User: The target is an ASCH domain-containing protein from Enterobacterales.

Target sequence: MDSEIALFWLKIVQQHPELEGRIYHAEHFGTPGDLAQQLSELIVSGEKYATCGALDEYWHEGMTIPTAGYLTIVLDGHEKPVAAIETTQISLRRFRDVDAIFAAAEGEGDKSLAYWRQAHQAFFETSQLAIGKTFSEDMWLVCEHFRVLGVAETTTAPI

Starting binder: QKEEKLRKVLIKFAEKMRPEAREFYDELKKAKTEKERDKLEGKFIFKFIVKLEKAKPKNGLEGVPIELDDIISIFKEAVQ

Folding the sequences together gives this model.
């Protein structure tokens, strides 16, 4: 597993030599399993090029806010590396201020703002409660755009 | 435009936060790794939002995203 991720990163560096020696982070998007699989597929297809999280959850969990240049190896629902991405832009906005353009960039569902609001309110209601808070449309989101540096080969590995 | 109005609000707010911005850039000078710098930037963003929420500015924030790069550059100028 770790060797597979490191080998994938070496292939990315071959295509992007300026990244040699840079720190990367291997992560899945969403919850483990089916959602992580679906989101990874949207990233590989190019349909998803943005994501968001709650600012106070980053703080509470001691998570690093990704800034421009932050490097991620995207793991699928089976923790396999499928893409490398680079954060290109971070913006802060309230939940209520997410617009249709950002919702479409997240690539989920029918890509509509209505779908985005319903899905993310449900998600944040749970995650906010886990840190002793309640969902609010005024909560601050860390909104991230990213670009794909490369994707894993789709060839079938020997069994 | 709303973006220009937001920038003016951020500049005035950065002047109010000059001591916090100075502290951030002093700590940033001491950072030796990319990870340390990322952590410092995240901590500063959080302090910025906490201060912004307490000040409750009503103008210039209506639905316009606040770009991290703009925050960093505006506060850097404020401490020079």
């Amino acid at each position: 597993m770790d060797s597979e991720i490191a080998l994938f990163w070496l292939k990315i560096v071959q295509q992007h030599p300026e990244l040699e020696g840079r720190i990367y982070h291997a992560e899945h998007f969403g919850t483990p399993g089916d959602l992580a699989q679906q989101l990874s597929e949207l990233i590989v297809s190019g349909e998803k090029y943005a994501t968001c999280g709650a600012l106070d959850e980053y703080w509470h969990e001691g998570m690093t806010i990704p800034t421009a240049g932050y490097l991620t190896i995207v793991l699928d629902g089976h923790e396999k590396p499928v893409a490398a991405i680079e954060t290109t832009q971070i913006s802060l906005r309230r939940f209520r201020d997410v617009d249709a353009i950002f919702a479409a960039a997240e690539g989920e569902g029918d890509k509509s703002l209505a779908y985005w609001r319903q899905a993310h309110q449900a998600f944040f209601e749970t995650s906010q409660l886990a840190i002793g808070k309640t969902f609010s449309e005024d909560m601050w989101l860390v909104c991230e755009h990213f670009r794909v540096l490369g994707v894993a080969e789709t060839t079938t590995a020997p069994i | 435009q709303k973006e220009e109005k937001l920038r003016k609000v951020l500049i005035k707010f950065a002047e109010k936060m000059r001591p916090e911005a100075r502290e951030f850039y002093d700590e940033l000078k001491k950072a030796k790794t990319e990870k340390e710098r990322d952590k410092l930037e995240g901590k500063f963003i959080f302090k910025f939002i906490v201060k912004l929420e307490k000040a409750k500015p009503k103008n210039g924030l209506e639905g316009v995203p606040i770009e991290l790069d703009d925050i960093i550059s505006i506060f850097k100028e404020a401490v020079q």

All structures and binding outcomes here are computed predictions, with no affinity measurements behind them.

The first design makes the replacements D38→L and I66→Q in the starting binder. How does it fare?

Model: It is predicted to bind far worse, so the start remains the running best. Originally, binder D38 rests against target T64, while binder I66 touches target W140 and pairs its backbone with that of target L92. The variant has no reliable placement on the target, and neither replacement can be blamed individually.

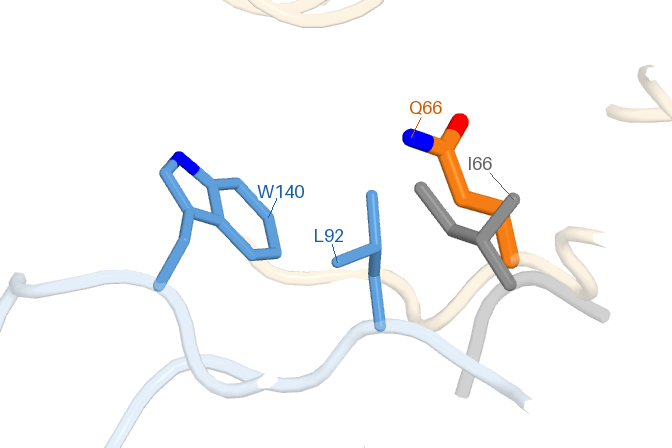
I66→Q beside target L92 and W140, with the old side chain gray, the new one orange and target residues blue. Each close-up shows one of several predicted models, with close polar atoms joined by dashes; only those that persist from model to model count as bonds in the text.

User: What about G63→R with I66→S?

Model: Predicted binding is far weaker, and the pair is dropped. Both positions lie in a binder loop, where G63 only grazes target D97. No dependable complex emerges. A small, polar serine may be unable to replace isoleucine against target W140, though the arginine could also contribute.

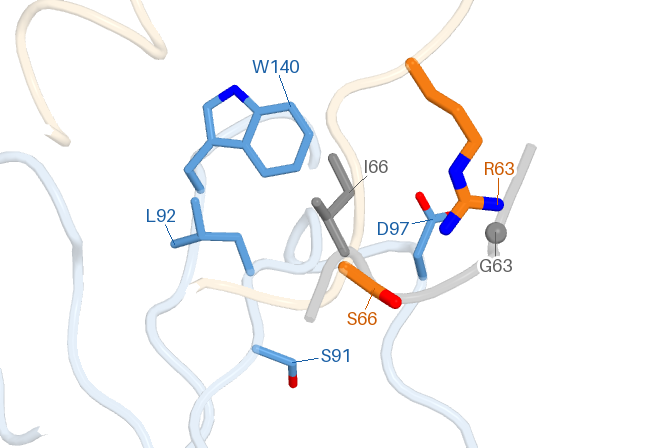
I66→S and G63→R with target S91, L92, D97 and W140.

User: How do E41→D and I49→R do in the binder's second helix?

Model: This design is expected to be a far weaker binder. Binder E41 hardly reaches target T67, but binder I49 nestles among target L55, L92 and W140. Putting a charge in that hydrophobic patch is the likelier problem, although the replacements come together and the new binding arrangement is uncertain.

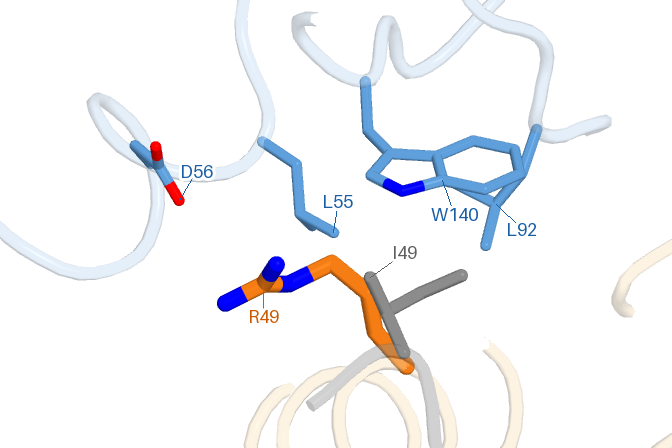
I49→R with target L55, D56, L92 and W140.

User: And E53→R alone, farther along that helix?

Model: The modelled interface deteriorates sharply. Binder E53 forms a salt bridge with target R94, and both hydrogen-bonds to and lies against target W140. Arginine loses all of this and merely brushes target D138. The site appears to favor a negative charge opposite target R94.

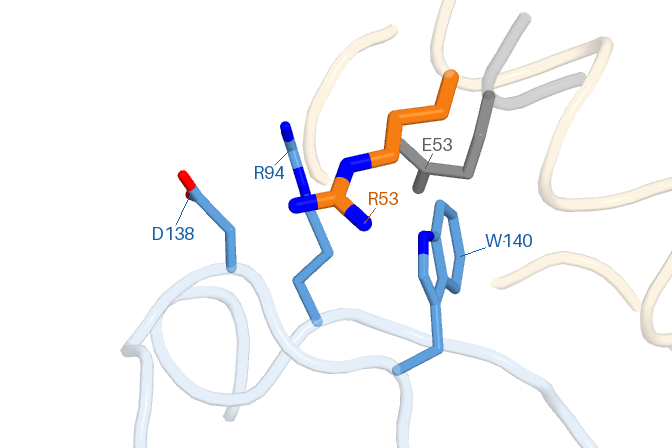
E53→R with target R94, D138 and W140.

User: What does I71→E do in the third helix?

Model: It makes predicted binding far weaker, with no trustworthy bound arrangement. Binder I71 has only marginal contact with target L92, so the contacts do not explain so large a loss. Perhaps glutamate disturbs the binder's own hydrophobic packing.

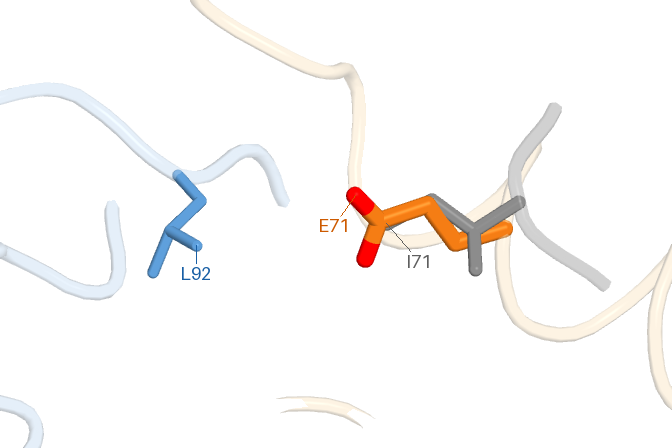
I71→E beside target L92.

User: Suppose binder I49 becomes its isomer, I49→L?

Model: That design is predicted to bind worse. Leucine still meets target L55, L92 and W140, but nearby binder I45 loses contact with target I65. Leucine branches farther from the backbone than isoleucine, which may alter how the helix sits even though the chemistry is similar.

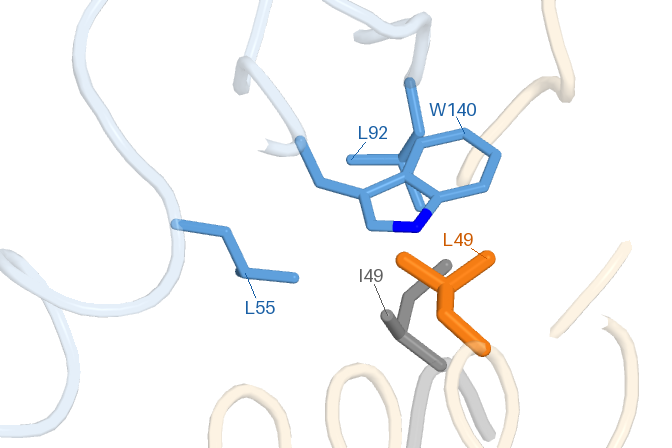
I49→L with target L55, L92 and W140.

User: What happens with F46→M and P65→Y?

Model: A far weaker binder is expected. In the running best, F46 lies against target L55 and W59, and loop residue P65 against target R93. The variant cannot be placed reliably. Losing either the aromatic ring or proline's restraint on the loop could be responsible.

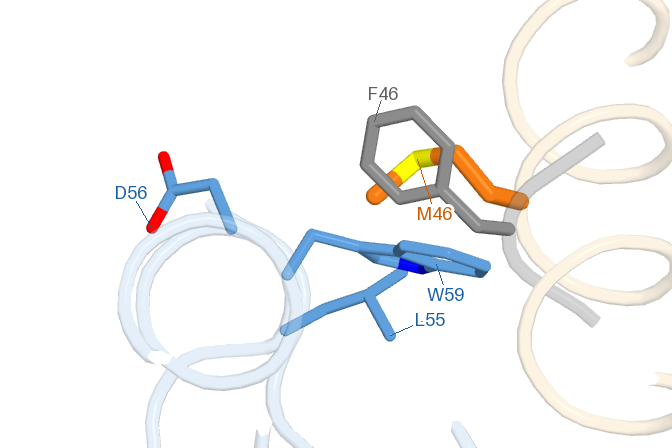
F46→M with target L55, D56 and W59.

User: How does I49→V compare with the running best?

Model: Predicted binding is about the same, so I49 stays. Valine keeps target L55 and W140 but no longer reaches target L92. Like isoleucine, it is hydrophobic and branches next to the backbone. Given the leucine result, that shape may matter more here than touching the whole patch.

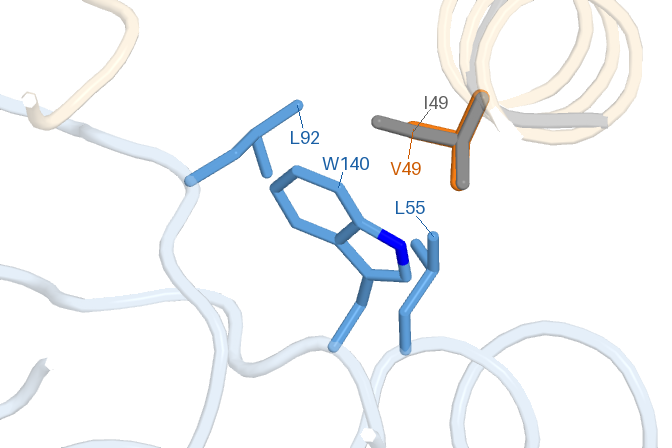
I49→V with target L55, L92 and W140.

User: What about E34→K together with E53→Y?

Model: The modelled interface deteriorates greatly. The salt bridges from binder E34 to target R22 and from binder E53 to target R94 vanish, and binder positions 52 and 53 lose hold of target W140. Instead, the lysine hydrogen-bonds to target T67, the tyrosine meets target D138, and binder F46 reaches target D56. These gains apparently cannot compensate.

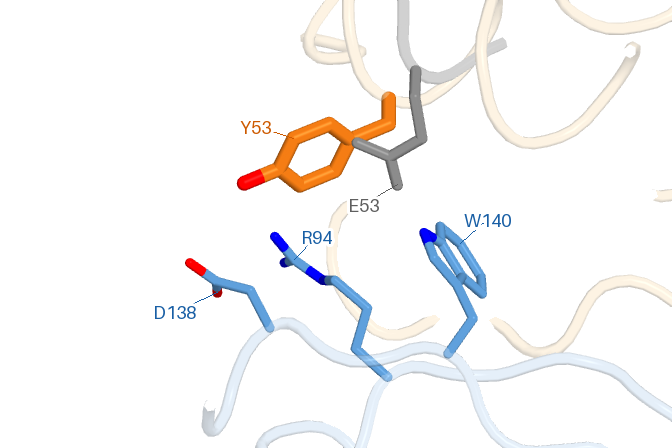
E53→Y with target R94, D138 and W140.

User: And E34→Y by itself?

Model: Predicted binding is essentially unchanged, and the start is still the running best. Tyrosine only skims target R22, giving up the salt bridge. Binder R37 gains a hydrogen bond to target T67, while binder I45 leaves target I65. That bridge seems dispensable, which points toward position 53 in the previous design, though lysine at 34 is not tested alone.

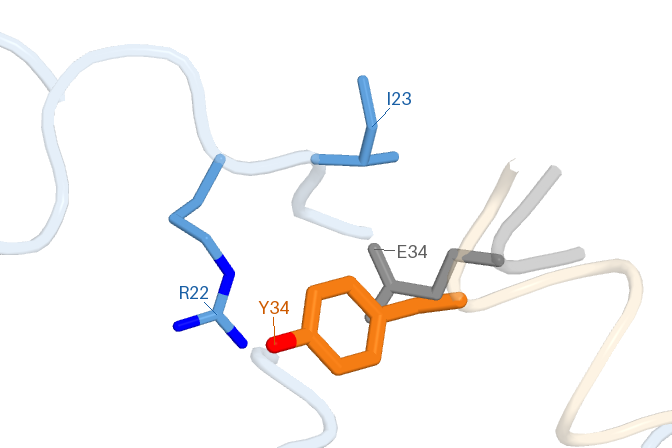
E34→Y with target R22 and I23.

User: How does I66→E fare on its own in the binder's loop?

Model: It is predicted to bind far worse. Isoleucine offers a nonpolar surface to target W140 while its backbone hydrogen-bonds to that of target L92, whereas the glutamate variant has no convincing position on the target. Glutamate has the same backbone groups, so the hydrophobic side chain probably helps hold that pairing in place. This also fits the designs with glutamine or serine here, though each carries a second replacement.

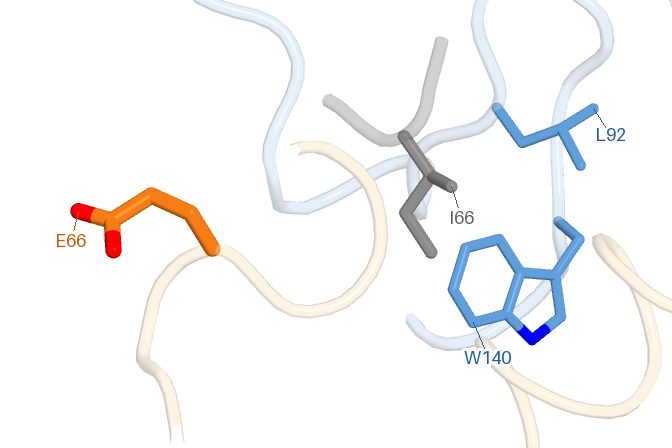
I66→E with target L92 and W140, the variant laid onto the earlier design's pose.

User: What comes of D38→R, in the second helix?

Model: It is predicted to bind better and becomes the running best. Aspartate simply rests on target T64. Arginine keeps that contact, reaches target Y70 and hydrogen-bonds to target T67, including its backbone. Binder E41 also gains a hydrogen bond to that threonine. Arginine's length and hydrogen-bond donors seem to suit this target loop enough to outweigh the nearby positive charge of target R22.

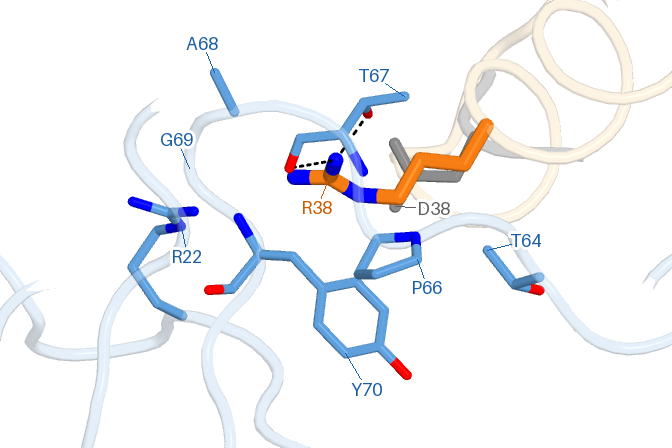
D38→R with target R22, T64, T67, A68 and Y70.

User: With R38 now in the binder, what does E67→D do?

Model: Predicted binding is weaker, so the glutamate stays. From the binder's loop, E67 hydrogen-bonds to target Q89 and also lies along it. Aspartate, one carbon shorter, keeps the hydrogen bond without the close packing, and binder I45 loses touch with target L92. Since the charge is the same, the lost packing is a plausible cause.

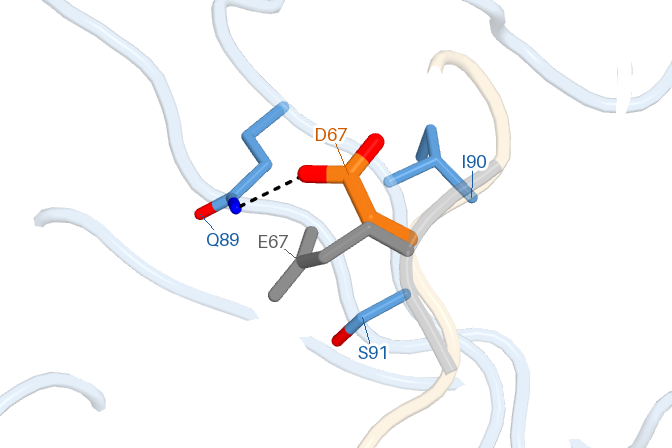
E67→D with target Q89, I90 and S91.

User: What about G42→S combined with I72→F?

Model: The modelled interface improves, and both replacements join R38 in the new running best. Binder G42, in the second helix, makes only glancing contact with target W59 and I65. Serine fits against target I65 and hydrogen-bonds to its backbone, which suggests there is room for a small polar side chain.

Binder position 72, in the third helix, has no consistent contact with the target as either isoleucine or phenylalanine. Nearby, binder L68 trades its contact with target T67 for one with target L92. Serine offers the more direct explanation, but phenylalanine could act through the binder's internal packing, so the gain belongs to the pair.

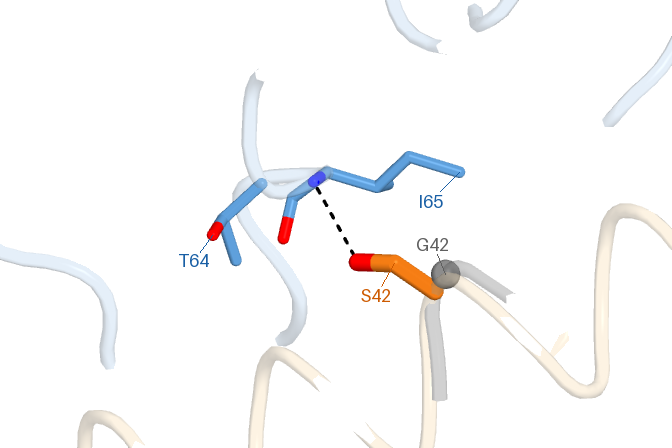
G42→S with target T64 and I65.

User: How does that design respond to R38→S and F46→E?

Model: The result is expected to be a weaker binder, and neither replacement is kept. In the running best, R38 hydrogen-bonds to target T67 and to the backbones of target T67 and A68, and it leans on target Y70. Serine reaches only target T64. Glutamate at binder position 46 still touches target W59 but gives up target L55. Binder E41 also lets go of target T67, and binder I45 of target L92. The missing hydrogen bonds and the new charge beside a hydrophobic surface could each contribute.

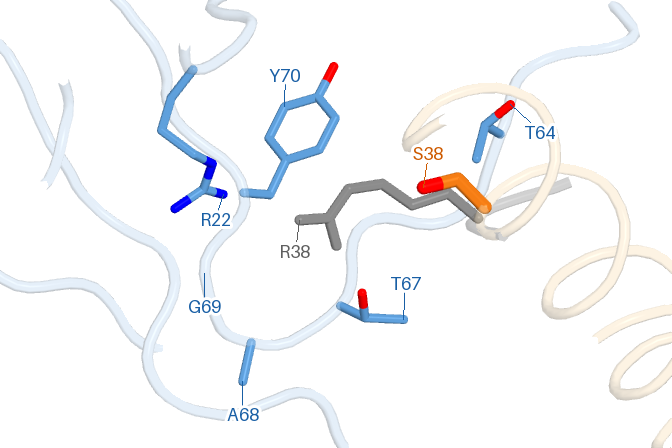
R38→S with target R22, T64, T67, A68 and Y70.

User: And R38→V alone?

Model: This design is predicted to bind worse. Valine sits against target T64 and Y70, but its side chain cannot make arginine's hydrogen bonds to target T67 and A68. It also removes the positive charge near target R22, without a net benefit. Hydrogen bonding to this loop therefore seems more useful than nonpolar contact alone, and binder R38 stays.

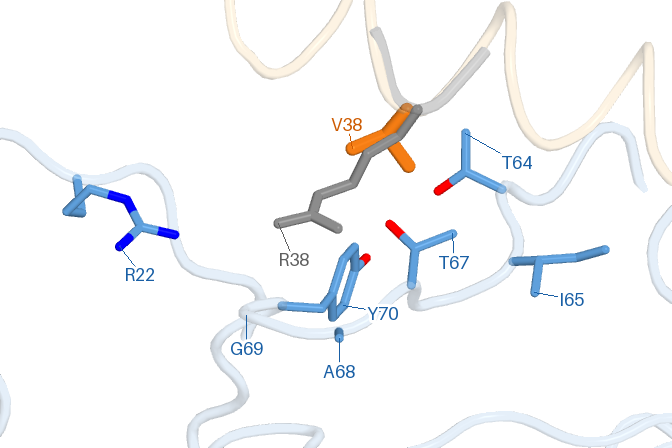
R38→V with target R22, T64, T67, A68 and Y70.

User: What is the effect of E53→D?

Model: Predicted binding holds about level, and the running best keeps E53. Aspartate preserves the salt bridge with target R94, along with the hydrogen bond and packing at target W140. Set beside the arginine and tyrosine designs, this suggests that the position needs a carboxylate and can deliver it on either length of side chain.

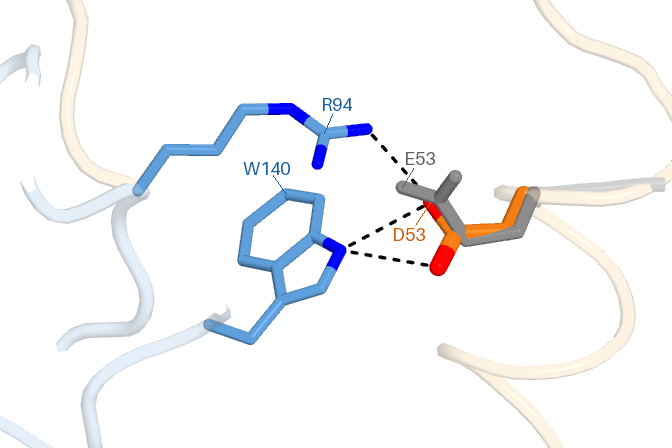
E53→D with target R94 and W140.

User: How do E41→R and G63→S turn out together?

Model: The design is expected to bind about as well as the running best, and it is not carried forward. Binder E41 hydrogen-bonds to and rests on target T67, which arginine scarcely reaches. Serine at binder position 63, like glycine, only brushes target D97.

Nearby contacts rearrange. Binder R38 gains a hydrogen bond to target T64, loses the one to the backbone of target T67, and is no longer close to target R22. Binder K39 settles against target T64, while binder E34 loses its salt bridge with target R22. These gains and losses may roughly cancel.

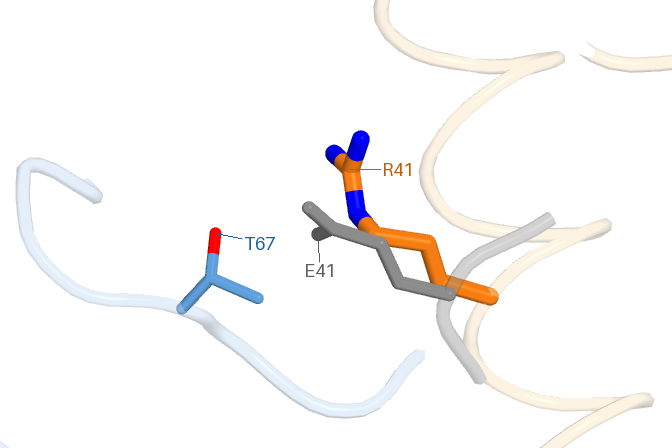
E41→R beside target T67.

User: What does E67→D do now that the binder also carries S42 and F72?

Model: Predicted binding is about unchanged, so E67 remains. This time aspartate keeps both the hydrogen bond and the packing that glutamate has with target Q89, and binder I45 stays on target L92. The same replacement weakens predicted binding in the design without S42 and F72, so the cost of a shorter side chain appears to depend on how the rest of the binder sits.

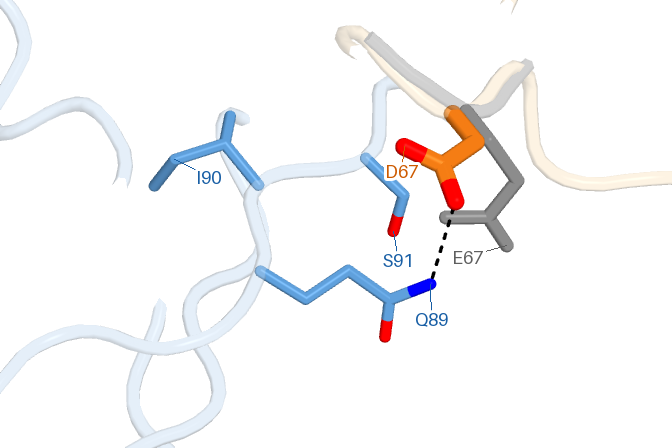
E67→D with target Q89, I90 and S91.

User: Which design is best overall?

Model: It is the one carrying D38→R, G42→S and I72→F. It is predicted to bind far better than the starting binder, and its interface is modelled with confidence.

Final binder: QKEEKLRKVLIKFAEKMRPEAREFYDELKKAKTEKERRKLESKFIFKFIVKLEKAKPKNGLEGVPIELDDIFSIFKEAVQ

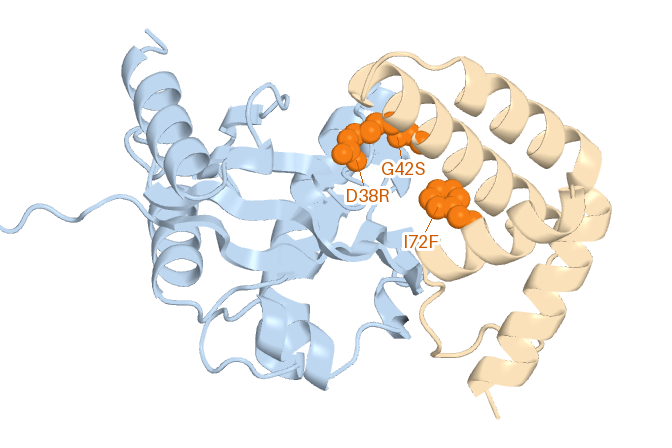
The whole final complex, with the target pale blue, the binder pale orange and the side chains that differ from the start as orange spheres.

User: What does this target want from a binder?

Model: The predictions favor a hydrophobic center with well-placed polar groups around it. On the binder's second helix, I45, F46, I49 and L52 cover target L55, W59, I65, L92 and W140, and position 49 does best with isoleucine or valine. Binder I66 and L68 pair their backbones with target L92 and I90, and position 66 appears to need its nonpolar side chain as well.

Around that center, the predictions favor glutamate or aspartate at binder position 53, facing target R94 and W140, and arginine at binder position 38, hydrogen-bonding to target T67 and A68. Binder S42, against target I65, is favored together with F72, though their shares are unknown. Binder positions 34 and 41 seem more forgiving, while glutamate is the safer choice at binder position 67.

The predictions argue against putting a charge on binder I66 or I71, using leucine at 49, giving up the acid at 53, or trading R38 for a short side chain. Charges at binder positions 46 and 49 also look unfavorable, although both appear only alongside other replacements.